# Substitutions in a minibinder against NEURL4

Our target is human Neuralized-like protein 4 (NEURL4).

Target sequence: TLEFLENHGKNILLSNGNRTATRVASYNQGIVVINQPLVPQLLVQVRIDFLNRQWTSSLVLGVITCAPERLNFPASACALKRAAWLLRGRGVFHNGLKICEKFGPNLDTCPEGTILGLRLDSSGGLHLHVNGVDQGVAVPDVPQPCHALVDLYGQCEQVTIVNP

Starting binder: SPEEIIEEIRKLIDEAIFLVMKGDKTKAVELLQKALDLVNKLGDTEFQKAIDDALKAIDKRDPWYAELILAWALEMAEEKSE

Backbone model:
């Protein structure tokens, strides 16, 4: 059963059998990680439940390649160095660098109710899904094993894991 | 002390990120200039470059990228205070 790991950002409260994550303070410290590594048959989906539009930036999605259970998370996912491949806004980021200027829709404008999905294809390519629609390969060859990561950053205050 | 300077830098960076996210670029620049002055006293060139790059990003009207750089700078400050 897909759940968020108990090891998470300091401002996260888990609920709903660890399938819902809420950022209960500030704008950061909101990293959560899915408890199972991505495999080609697995589509991890989260629904954006609650946004606070006072912030200009919103959630970050991605994968983390180091073991997440005892990792000491930084204040935001964007500070994860070589361990993470991240989707932020329209960009793809790794090791603090924008490696793709424009991919998929702008995550900063996704409304409440949007369902965002991550999966690996058979070649190790990371795919983003938006409301059930495959947006293509964001990262062509992700090291495995990796886990899906959501950073409830800025606007994004609550997400829930949903079944495909 | 260096520890006190690092803590002040950390607070300034955190508040600057908050201001950038609220759209108050002018105030964010003010705080980052103060942070840069303090970092210069430490002589940490990597830290200096991070803050300077964030200021350049704001000047180029890319506050979104400035937030990315500042997230790294905030983590640097936290690492140095440990």
């Amino acid at each position: 059963t897909l759940e968020f790991l108990e090891n998470h950002g300091k401002n996260i409260l888990l609920s709903n059998g660890n399938r819902t994550a809420t950022r209960v303070a500030s704008y950061n410290q909101g990293i959560v990680v899915i408890n199972q590594p991505l495999v080609p048959q697995l589509l991890v989906q989260v629904r954006i439940d609650f946004l606070n539009r006072q912030w200009t930036s919103s959630l970050v999605l991605g994968v983390i390649t180091c073991a997440p259970e005892r990792l000491n998370f930084p204040a935001s996912a964007c500070a994860l160095k070589r361990a993470a491949w991240l989707l932020r806004g329209r960009g793809v980021f790794h090791n603090g660098l924008k490696i793709c200027e424009k991919f998929g829709p702008n995550l900063d404008t996704c409304p409440e109710g949007t369902i965002l999905g991550l999966r690996l294809d058979s070649s190790g390519g990371l795919h983003l899904h938006v409301n059930g629609v495959d947006q293509g390969v964001a990262v062509p060859d992700v090291p495995q094993p990796c886990h899906a990561l959501v950073d409830l950053y800025g606007q994004c205050e609550q997400v829930t894991i949903v079944n495909p | 002390s260096p520890e006190e300077i690092i803590e002040e830098i950390r607070k300034l960076i955190d508040e600057a990120i908050f201001l950038v996210m609220k759209g108050d670029k002018t105030k964010a620049v003010e705080l980052l200039q103060k942070a840069l002055d303090l970092v210069n006293k430490l002589g940490d060139t990597e830290f200096q470059k991070a803050i300077d790059d964030a200021l350049k990003a704001i000047d180029k009207r890319d506050p979104w990228y400035a937030e990315l750089i500042l997230a790294w700078a905030l983590e640097m400050a936290e690492e140095k205070s440990e």

Every structure and outcome here comes from computer prediction, and none is a laboratory measurement.

## R61N

We begin with R61N, which is predicted to weaken binding relative to the starting design. R61 sits in a binder loop and makes no lasting contact with the target, yet with asparagine there, the binder can no longer be placed reliably. The contacts don't tell us why. The starting design remains our parent, meaning the best design so far, on which the next candidate is built.

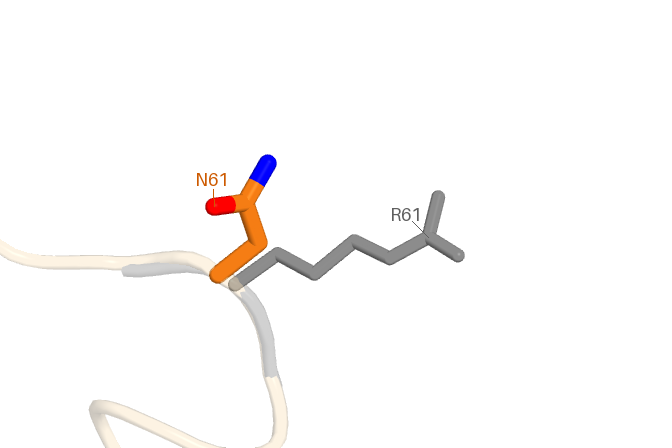
R61N, with the old binder laid onto the new pose, the old side chain gray and the new one orange; target residues, blue in close-ups, are too distant to appear. Here and below, any dashes link polar atoms that lie close in one sampled model; the text goes by what most predictions agree on, which may be fewer bonds.

## W72D

W72D, in the binder's fourth helix, gives a poorer predicted binder. The tryptophan lies against target K81, N95 and G96 and donates a hydrogen bond to the backbone of target C78. Aspartate has neither the broad ring nor the donor, which may be why no dependable binding arrangement emerges. We keep W72.

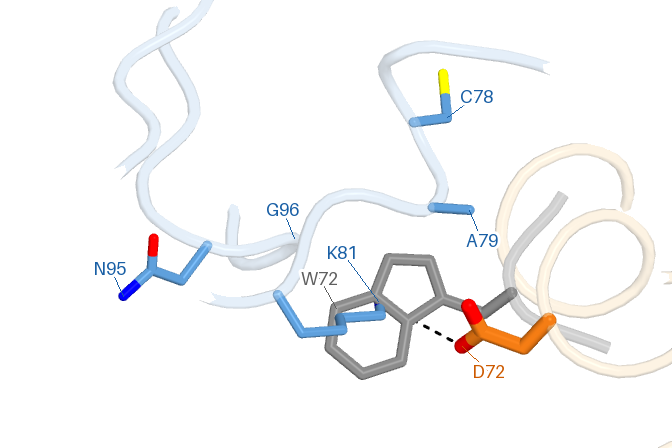
W72D with target residues C78, A79, K81, N95 and G96.

## R61A

Back in the loop, R61A is predicted to be harmless, though no help. Like arginine, alanine has no persistent partner on the target. Elsewhere, binder M21 picks up target G154, while binder K22, L68 and E75 give up some packing. The arginine side chain seems dispensable, so lost charge alone cannot account for R61N. The parent is unchanged.

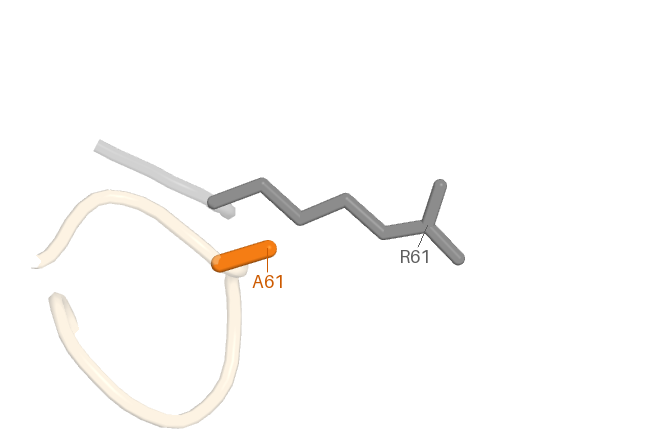
R61A, with no target residue near enough to draw.

## R61G

With R61G, the candidate slightly outperforms the parent in silico. Glycine doesn't engage the target either, although binder A71 now rests against target C78. Perhaps glycine lets the loop settle in a way that arginine, asparagine and alanine do not, but that is an inference from a small effect. We carry G61 forward.

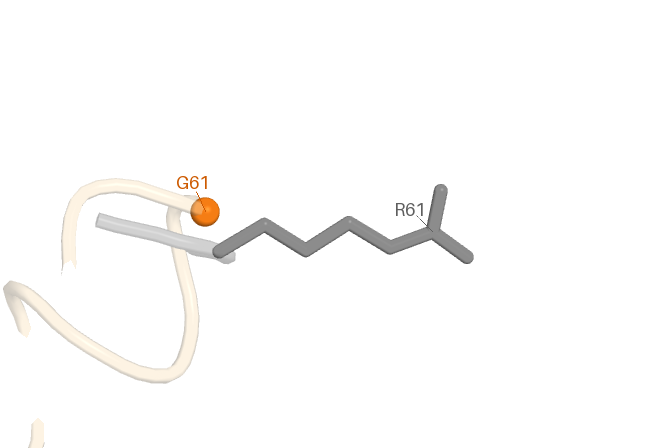
R61G, with no target residue within drawing distance.

## V20T

Now we move to the binder's first helix, where V20T leaves predicted binding about the same. Valine only grazes target T56, and so does threonine, which has nearly the same shape with a hydroxyl replacing a methyl. Binder E67 gains a hydrogen bond to target T56, while binder A71 loses its contact with target C78. The added polarity seems to matter little, and we stay with the parent.

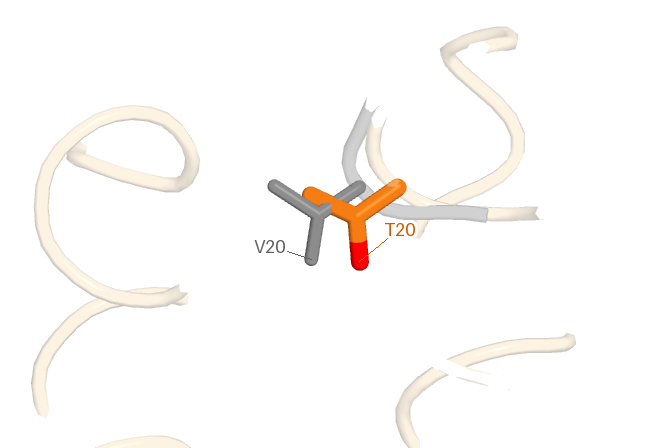
V20T, with no target residue close enough to show.

## V20N

V20N also performs about as well as the parent in silico. Asparagine makes the same glancing contact with target T56. Binder W64 trades target G89 for T56, and binder F18 comes away from target W55. So side chains of broadly similar size behave alike here, whether greasy or polar. The parent still carries only R61G.

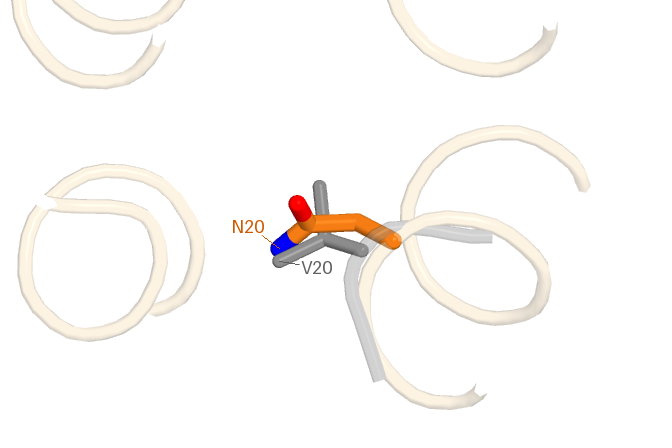
V20N, with no target residue near enough to appear.

## V20A

V20A is predicted to strengthen binding by a large margin. Alanine itself still only brushes target T56, but the binder as a whole shifts. Binder M21 and P63 now pack against T56, and binder D62 forms a salt bridge with target R88. In exchange, hydrogen bonds disappear from binder D14 to target Y27, from binder K22 to target Q54, and from the backbone of binder W64 to target R88.

Notice that these changes all happen away from the substituted residue. A reasonable reading is that the smaller side chain makes room for a better seating, which valine, threonine and asparagine do not allow. Our parent becomes V20A+R61G.

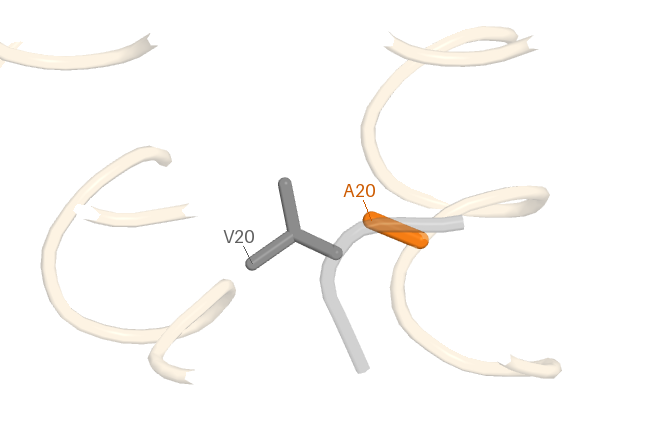
V20A, with no target residue in drawing range.

## D62Y

The next candidate, D62Y, is predicted to bind more weakly. From the binder's loop, aspartate pairs its negative charge with target R88, whereas the neutral tyrosine finds no stable partner. Other contacts rearrange too: binder M21 loses packing against target T56 and S57, and binder W64 leaves target V60. Binder E67 reaches target Y27 and N28, and binder L68 reaches target A79, apparently without making up the difference. The salt bridge probably helps hold the binder in position, and D62 stays.

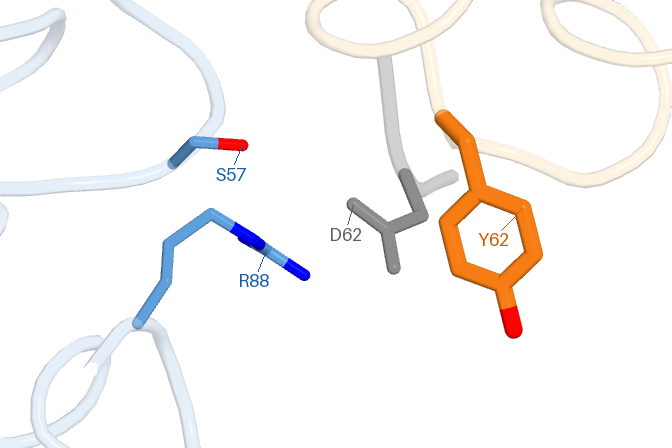
D62Y with target residues S57 and R88.

## A71V

On the fourth helix, A71V makes no appreciable difference to predicted binding. Alanine scarcely reaches target K81, while the larger valine packs against target A79. Binder W72 adds contacts with target C78 and N95, and the backbone of binder W64 hydrogen-bonds to target S57. A longer list of contacts, then, need not mean a better prediction. We don't take the valine forward.

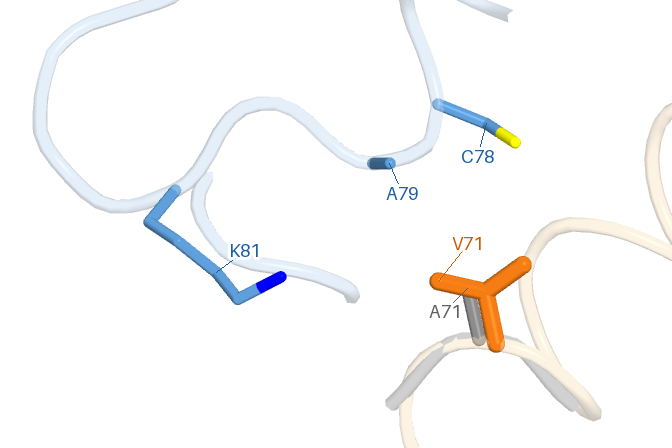
A71V with target residues C78, A79 and K81.

## A71S

A71S is likewise predicted to be neutral. The serine hydroxyl turns alanine's marginal contact with target K81 into a hydrogen bond. Meanwhile, binder W72 gains packing against target N95, and binder M21 loses it against target T56. An uncharged hydroxyl may offer the lysine little more than water already does. The parent remains V20A+R61G.

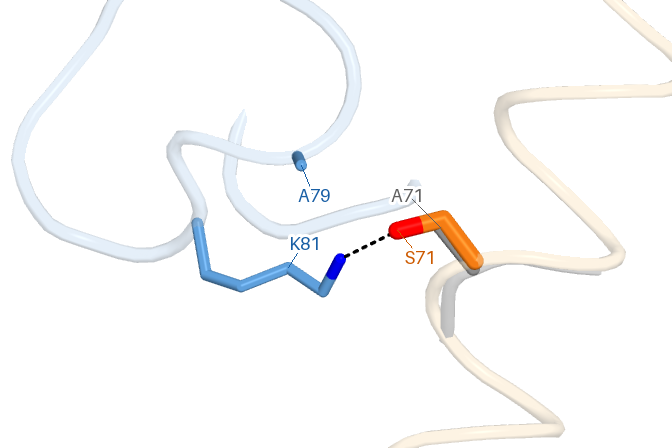
A71S with target residues A79 and K81.

## K22D

K22D, in the first helix, is predicted to be very harmful. In the parent, this lysine lies against target W55; with aspartate, the prediction no longer settles on a trustworthy complex. Lysine suits an aromatic neighbour, since its long hydrocarbon stem can cover the ring and its positive tip can interact with the ring's face. Aspartate is short, negative and less comfortable in a helix, and this candidate cannot tell us which difference matters most. We retain K22.

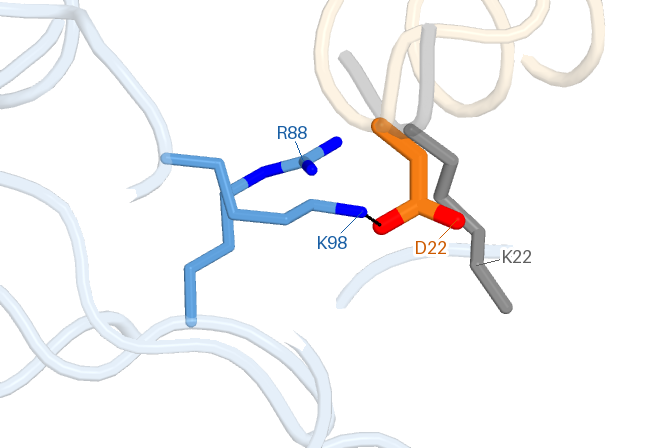
K22D, with the old binder laid onto the new pose and target residues R88 and K98 drawn.

## A71D

With A71D, the design is predicted to bind more tightly. Where alanine hardly met the target, aspartate packs against target A79 and forms a salt bridge with target K81. Next door, binder W72 settles against target G96 and L97 and hydrogen-bonds to the G96 backbone, while binder W64 loses touch with target L86.

Compare the variants here. Valine supplies packing and serine a hydrogen bond, and neither moves the outcome, so the complementary charge is the likely source of the gain. The parent is now V20A+R61G+A71D.

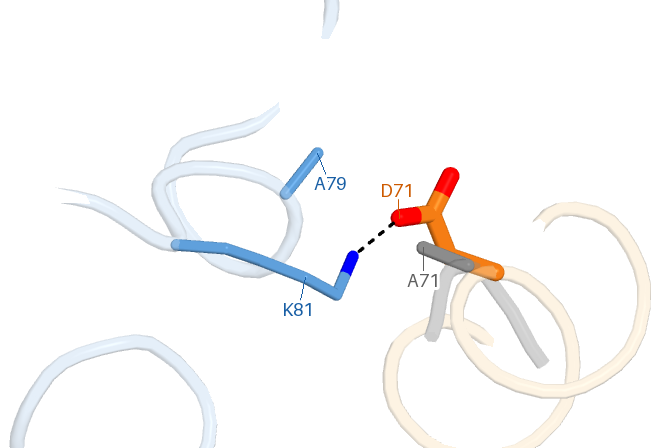
A71D with target residues A79 and K81.

## A20I

A20I underperforms the parent in silico by a wide margin. Isoleucine, like alanine, only skims target T56, but the binder moves again. The hydrogen bonds from binder D14 to target Y27 and from binder K22 to target Q54 return. The salt bridge between binder D62 and target R88 breaks, and binder F18 and M21 lose packing against target Y27 and T56, respectively.

Much of this reverses what we see with V20A, supporting the idea that bulk at position 20 governs how the binder sits. We keep alanine.

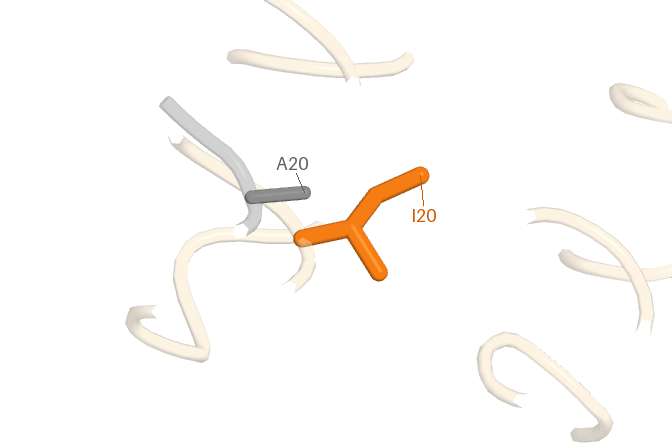
A20I, with no target residue close enough to be included.

## M21Y

M21Y yields a much poorer predicted binder. From the first helix, methionine nestles among target Y27, W55, T56, S57 and Y153, with its backbone hydrogen-bonded to T56. Tyrosine preserves all of that except the S57 contact. Further off, though, binder I17 leaves target Y27, binder E67 loses its hydrogen bond to target S76, and binder W72 leaves target L97. Plausibly, flexible methionine moulds itself to this site, while a rigid ring fits only by disturbing both binding helices. M21 stays.

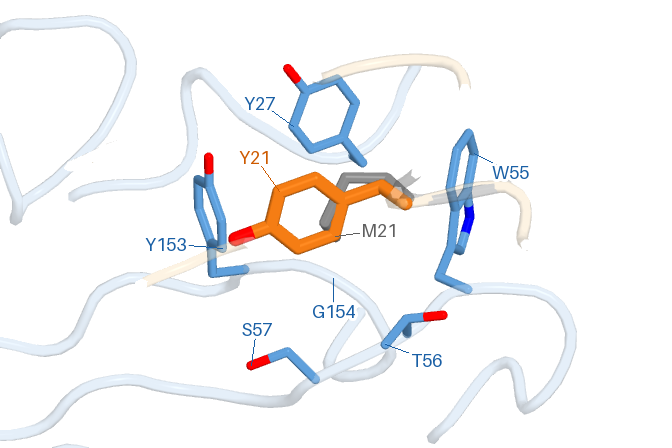
M21Y with target residues Y27, W55, T56, S57, Y153 and G154.

## V20A+R61G+A71D

The best design of the series is V20A+R61G+A71D. It is a far better predicted binder than the starting design, and its interface is modelled with confidence.

Final sequence: SPEEIIEEIRKLIDEAIFLAMKGDKTKAVELLQKALDLVNKLGDTEFQKAIDDALKAIDKGDPWYAELILDWALEMAEEKSE

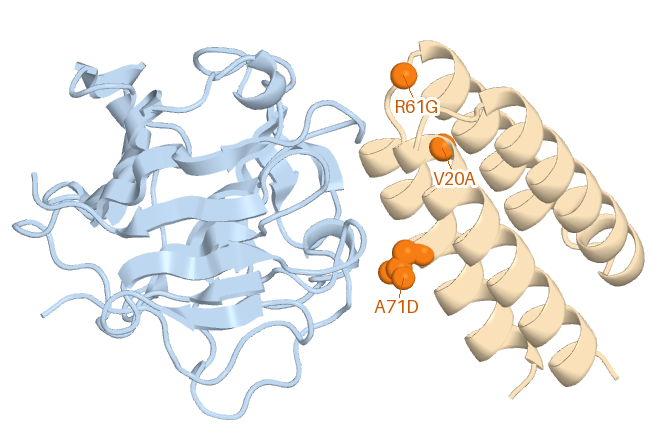
The whole final complex, with the target pale blue, the binder pale orange and the substitutions V20A+R61G+A71D as orange spheres.

So what does NEURL4 want from a binder? On the first helix, the predictions favor I17, F18, M21 and K22 packed around the target's aromatic patch of Y27, W55 and Y153. They prefer flexible methionine to tyrosine at 21, and long, positive lysine to aspartate at 22.

On the fourth helix, they favor tryptophan over aspartate at 72, lying against target K81, G96 and L97. Binder W64, Y65 and L68 gather around target F93, and binder E67 hydrogen-bonds to target S76 and Y153, although no candidate tests these positions. Acidic side chains are favored opposite the target's positive charges: binder D62 with target R88, and binder D71, alongside the untested E75, with target K81.

Finally, the predictions favor small residues at binder positions that make little or no contact: alanine at 20 strongly, and glycine at 61 slightly. They argue against bulk at 20, asparagine at 61, and trading the acid at 62 for an aromatic ring.